# Editing a nanobody against an Amycolatopsis DUF3558 protein

Our target is a DUF3558 domain-containing protein from Amycolatopsis, or possibly one domain of it. The site we're looking at is mostly β-strands and their neighboring loops, mixing hydrophobic side chains with several acidic ones.

Here is the target: MDPCALLGPGDRSSAGLNVLGVPKEINGARACDWTVPATFGVTITVDERHGLRDLEIERKTATKTKVGDRDALKVSDKKAADGTCAVLLGMGEKASVQIDVSNTNFTDTPLACERAVTVAGLAEPKLP

And here is our starting binder, a 118-residue nanobody: QVQLVETGGGLVQAGGSLRLSCATSGFTSPPIEWGWYRQAPGKERELVASISQTGIRYYADSVKGRFTISRDNAKNTISLEMNSLKPDDTAVYYCNIDLWGSDDDDNWGQGTQVTVSS

Numbering runs sequentially along each chain, with no antibody scheme. Every structure and binding effect here is computed, and none has been tested experimentally. We compare each variant with the baseline, the best design so far.

## P30D, I32T and R57K

In the binder's CDR1, Pro30 rests against target Phe106, and Ile32 against target Ile26. In CDR2, Arg57 makes a backbone-to-backbone hydrogen bond with target Glu56.

With all three edited, predicted binding is far worse than the baseline's, so we keep the starting design. No reliable bound structure emerges. Making two nonpolar contacts more polar may be costly, but we can't separate the edits.

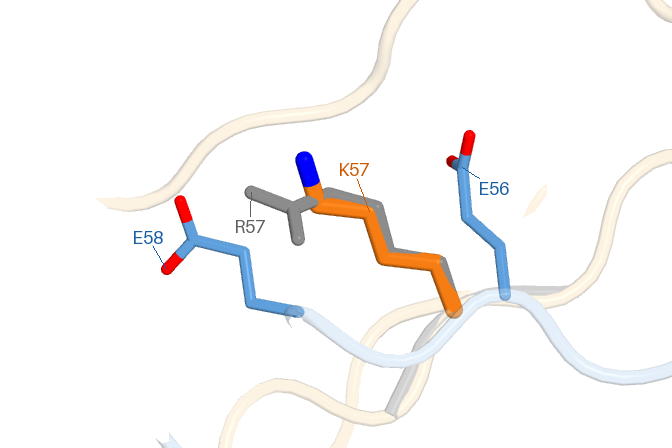
R57K beside target Glu56 and Glu58, with the old side chain gray, the new one orange and target residues blue. In every panel, a dashed line is a polar contact in that particular model; the text goes by what most predictions agree on, which may be fewer bonds.

## G55N

Binder Gly55, in CDR2, only grazes target Glu56.

This edit is expected to strengthen the complex, and it joins the baseline. Asn55 itself just brushes target Glu56 and Asp77. Elsewhere, binder Glu33 and Asp98 settle against target Asn27 and Ile26, while some contacts disappear, including binder Gln53's hydrogen bond to target Asp82. The loop may sit differently, though the contacts offer no clear explanation.

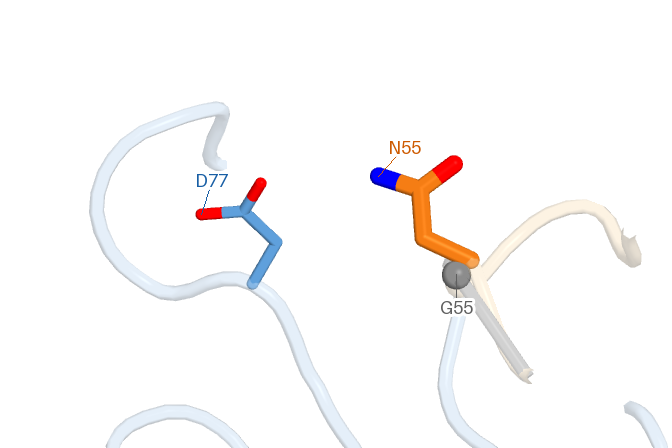
G55N beside target Asp77.

## I32V, S50I and G101R

Binder Ile32 leans on target Ile26, and Ser50 in CDR2 hydrogen-bonds to target Asn27. Gly101, in CDR3, bonds through its backbone to target Asp33.

This variant comes out as a far weaker predicted hit, and we drop it. It has no dependable placement on the target. Valine shortens a packing side chain, isoleucine removes a hydroxyl, and arginine adds bulk at a close backbone contact. Any of these could be responsible.

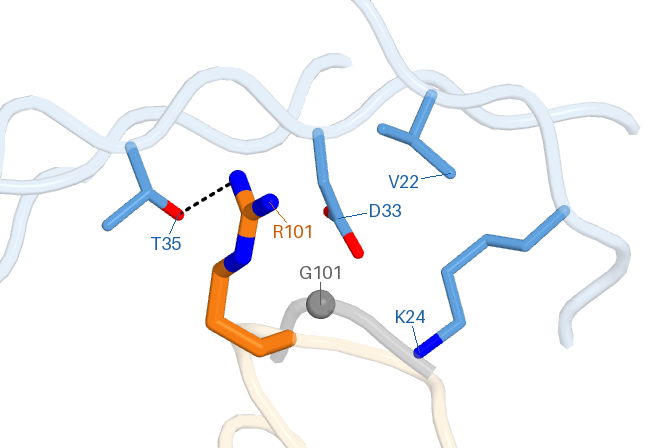
G101R with target Val22, Lys24, Asp33 and Thr35.

## R57K, D98T and L99F

Binder Arg57 holds target Glu56 by the backbone. In CDR3, Asp98 lies against target Ile26, and Leu99's backbone bonds to target Lys24.

Modelled binding is on par with the baseline, which stays. All three contacts survive, with some reshuffling around binder Ile32 and Trp100. That makes sense for 57 and 99, since backbone bonds needn't depend on the side chain. It also suggests R57K wasn't the main trouble in our first variant.

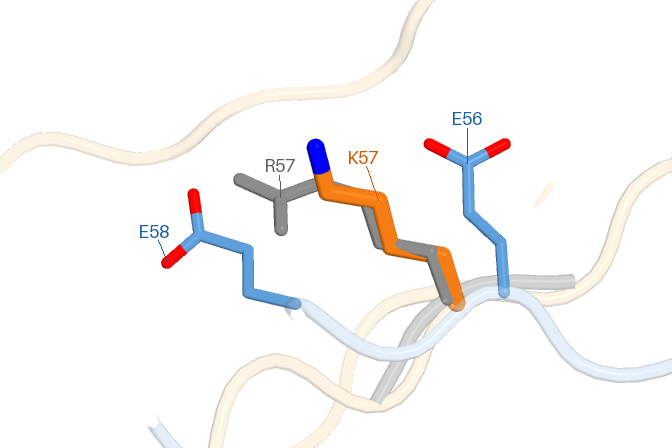
R57K next to target Glu56 and Glu58.

## P30R

In the present baseline, binder Pro30 has no consistent contact with the target.

We expect arginine here to strengthen the complex, and we carry it forward. Arg30 lies against target Ser102 and Phe106, and hydrogen-bonds to that serine and the backbone of target Asn103. Its length and hydrogen-bond donors probably let it use a surface that proline scarcely reaches.

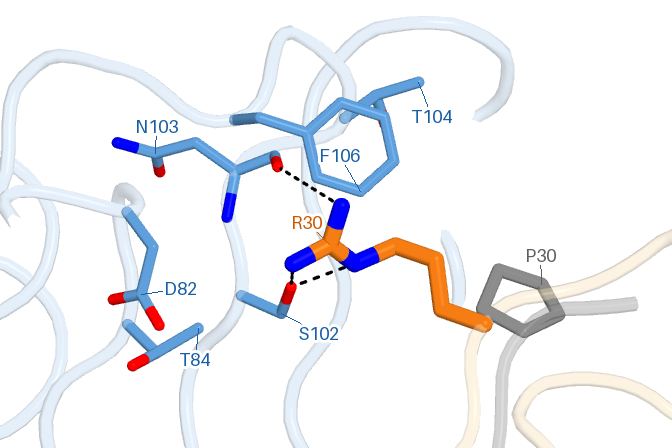
P30R among target Asp82, Ser102, Asn103 and Phe106.

## W100F

Binder Trp100, in CDR3, covers target Gly41 through Thr43 and Asp100 through Ser102.

The phenylalanine variant is a stronger predicted hit and becomes the baseline. Phe100 keeps target Gly41, Val42, Asp100 and Ser102, and binder Ile32 now reaches target Thr43. The smaller ring touches less, but may fit more comfortably and leave room for its neighbor.

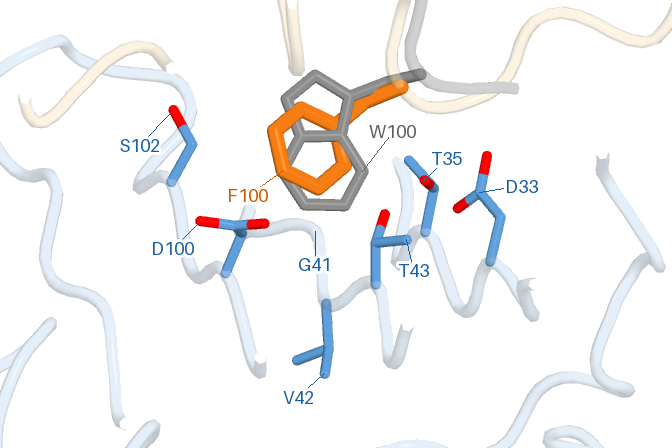
W100F with target Gly41, Val42, Thr43, Asp100 and Ser102.

## D103G

Further along CDR3, binder Asp103 has no lasting hold on the target.

Computed binding after the edit matches the baseline's, so we don't adopt it. Gly103 skims target Val22, and binder Ile32 picks up target Asp100. The aspartate apparently contributes little.

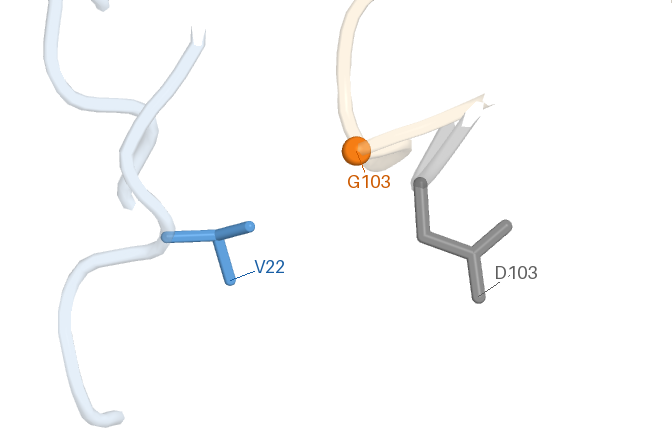
D103G near target Val22.

## D104S

Next door, binder Asp104 also lacks a regular target partner.

Serine is expected to leave the complex essentially unchanged, and the baseline stands. Ser104 finds no steady partner either, so removing the charge seems to matter little here.

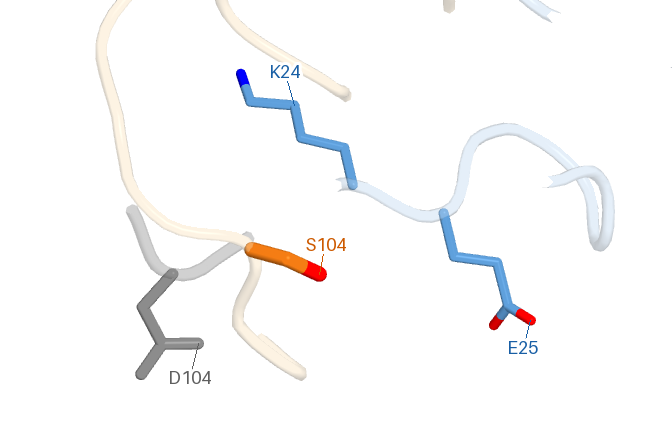
D104S near target Lys24 and Glu25.

## S102V

Binder Ser102, in CDR3, uses its backbone to hydrogen-bond to target Lys24.

The prediction is a comparable hit, so the baseline keeps serine. Val102 makes the same bond, and binder Ile32 again gains target Asp100. The hydroxyl looks dispensable, presumably because the backbone does the work.

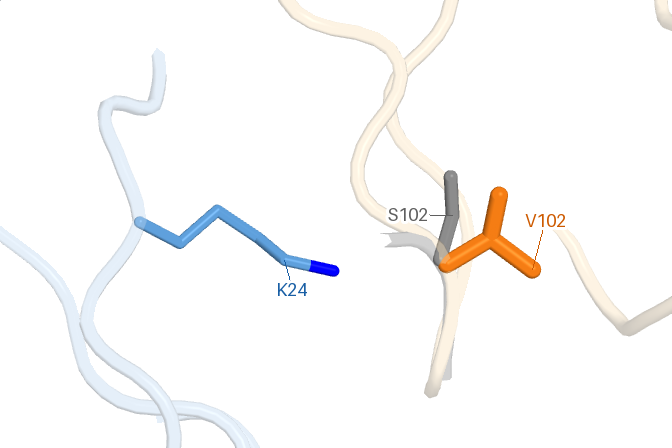
S102V beside target Lys24.

## Q53R

Back in CDR2, binder Gln53 sits against target Thr84.

Predicted binding with arginine is far worse, and we set it aside. There's no trustworthy complex to inspect. Perhaps the longer, charged side chain can't be accommodated here, even with acidic target residues nearby.

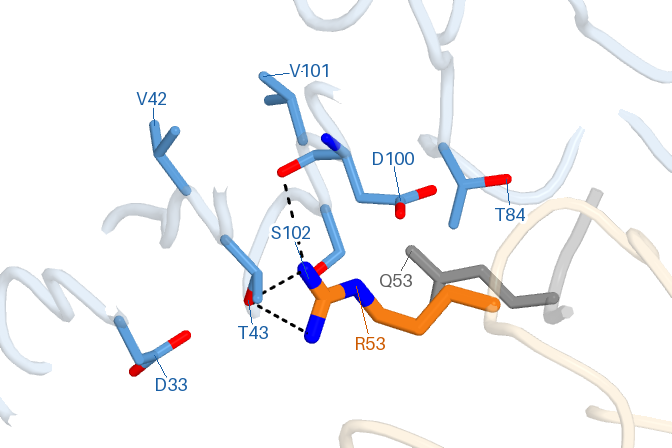
Q53R with target Thr84, Asp100, Val101 and Ser102.

## D105G

Binder Asp105, in CDR3, makes only glancing contact with target Lys24.

The edit is expected to leave the complex about as strong, and we don't keep it. Gly105 has no persistent contact. Despite the opposite charges, that aspartate and lysine probably weren't an important pair.

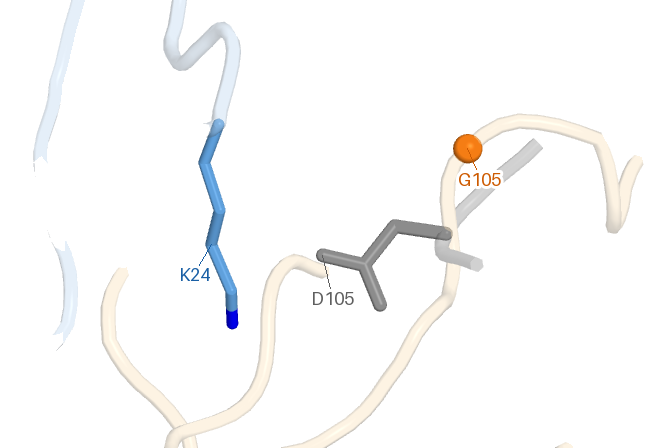
D105G near target Lys24.

## F100I

Binder Phe100 rests on target Gly41, Val42, Asp100 and Ser102.

Isoleucine gives a comparable predicted hit, and phenylalanine stays. Ile100 touches target Asp33 and Gly41. Binder Ile32 loses target Ile26, and binder Gly101 loses a backbone bond to target Thr35, but binder Glu33 no longer sits close to the like-charged target Asp100. These effects may cancel. An aromatic ring doesn't seem essential.

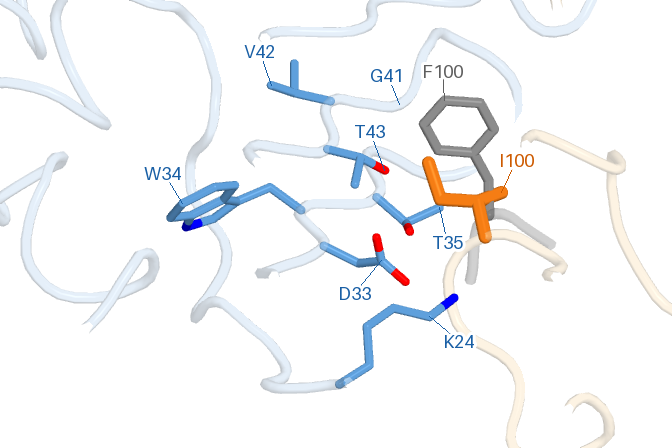
F100I with target Asp33, Thr35, Gly41 and Val42.

## Q53S, S102V and D103G

Binder Gln53 contacts target Thr84, binder Ser102 has its backbone bond to target Lys24, and binder Asp103 has no stable partner.

Predicted binding is better than the baseline's, and all three edits go forward. Ser53 lightly touches target Asp82 and Thr84, Val102 keeps the bond, and Gly103 stays unengaged. Binder Ile32 gains target Asp100, Phe100 gains target Val101, and Asp104 bonds to the backbone of target Glu25.

The two CDR3 edits were each neutral alone, so it's tempting to credit the smaller residue at 53. But we never see Q53S by itself, and the gain may need the combination.

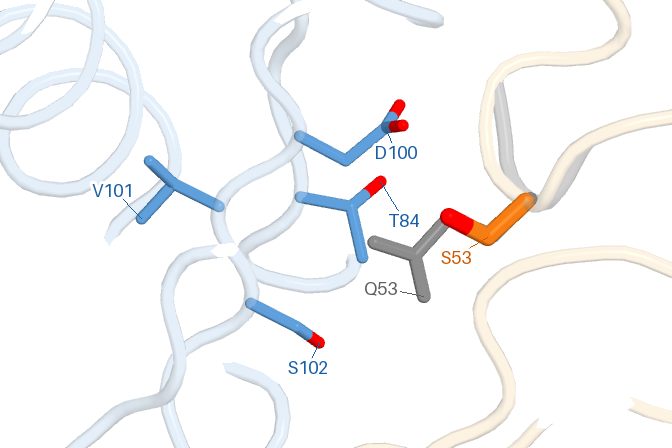
Q53S with target Thr84, Asp100, Val101 and Ser102.

## T54R

Binder Thr54, in CDR2, nestles against target Val75, Thr84 and Cys85.

This edit is expected to weaken the complex greatly, so threonine stays. Yet Arg54 keeps those contacts, reaches target Ala86, hydrogen-bonds to Thr84 and forms a salt bridge with Asp82. Only binder Phe100's contact with target Val101 is lost. The contacts don't explain the drop; crowding, or the cost of burying a charge, might.

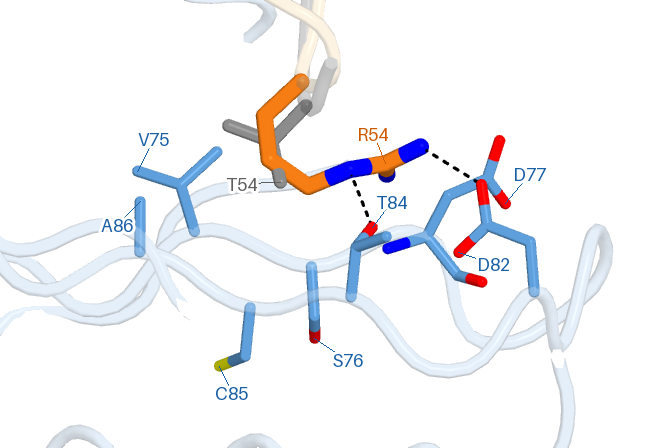
T54R among target Val75, Asp82, Thr84, Cys85 and Ala86.

## S52R, R57L and D104Y

Binder Ser52, in CDR2, just brushes target Gln98, and Arg57 has its backbone bond with target Glu56. Binder Asp104 now lies against target Lys24 and bonds to the backbone of target Glu25.

This is a far weaker predicted hit, and the baseline holds. Arg52 hydrogen-bonds to target Gln98 and forms a salt bridge with target Asp100. Leu57 retains the backbone bond and adds packing, while Tyr104 covers target Pro23 through Glu25 but loses the hydrogen bond.

Meanwhile, binder Arg30, Glu33 and Thr54 lose packing against target Ser102, Asn27 and Val75, respectively. Added bulk may disturb the wider fit, though we can't single out one edit.

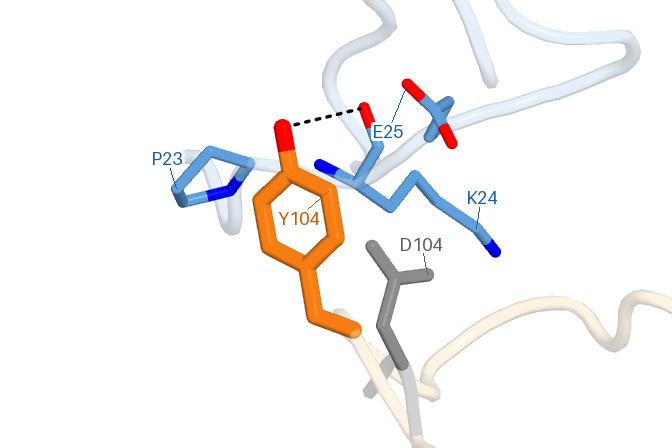
D104Y beside target Pro23, Lys24 and Glu25.

## The resulting design

Our best design carries P30R, Q53S, G55N, W100F, S102V and D103G. Its predicted binding is far better than the start's, and its interface is modelled with confidence.

Here is its sequence: QVQLVETGGGLVQAGGSLRLSCATSGFTSRPIEWGWYRQAPGKERELVASISSTNIRYYADSVKGRFTISRDNAKNTISLEMNSLKPDDTAVYYCNIDLFGVGDDDNWGQGTQVTVSS

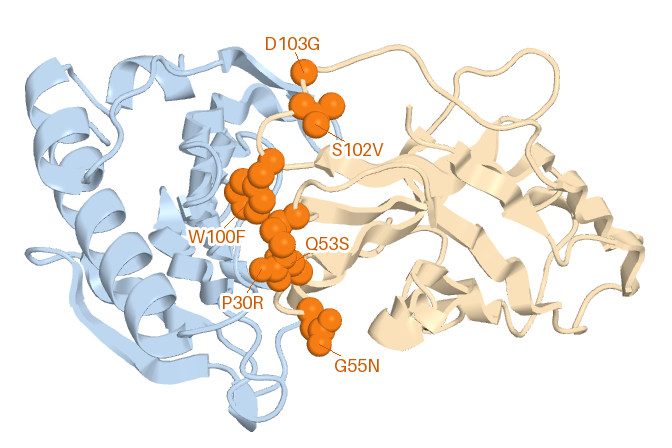
The whole final complex, with the target pale blue, the binder pale orange and side chains that differ from the start as orange spheres.

## What this target wants from a binder

In CDR1, the predictions favor a long hydrogen-bond donor, arginine, at 30, reaching target Ser102, Asn103 and Phe106. Binder Ile32 supplies nonpolar packing against target Ile26, while Glu33 and CDR2's Ser50 hydrogen-bond to target Asn27. None of those three was edited alone.

In CDR2, they favor asparagine over glycine at 55, and compact residues at 53 and 54, near target Thr84. Binder Ile56 meets a hydrophobic patch of target Leu55, Ile57, Val75 and Leu88, and binder Tyr58 engages target His50, though neither was varied.

In CDR3, they favor a medium-sized hydrophobic side chain at 100, with phenylalanine ahead of tryptophan and isoleucine level with phenylalanine. Binder 99, 101 and 102 bond through their backbones, as does 57 in CDR2, and 102 accepts serine or valine. The aspartates at 103 through 105 each look replaceable by a small residue.

The predictions disfavor arginine at 53 or 54, and the combinations that put it at 52 or 101 also fare poorly. So although this site offers acidic partners, a new salt bridge isn't enough: the side chain apparently has to fit the space as well.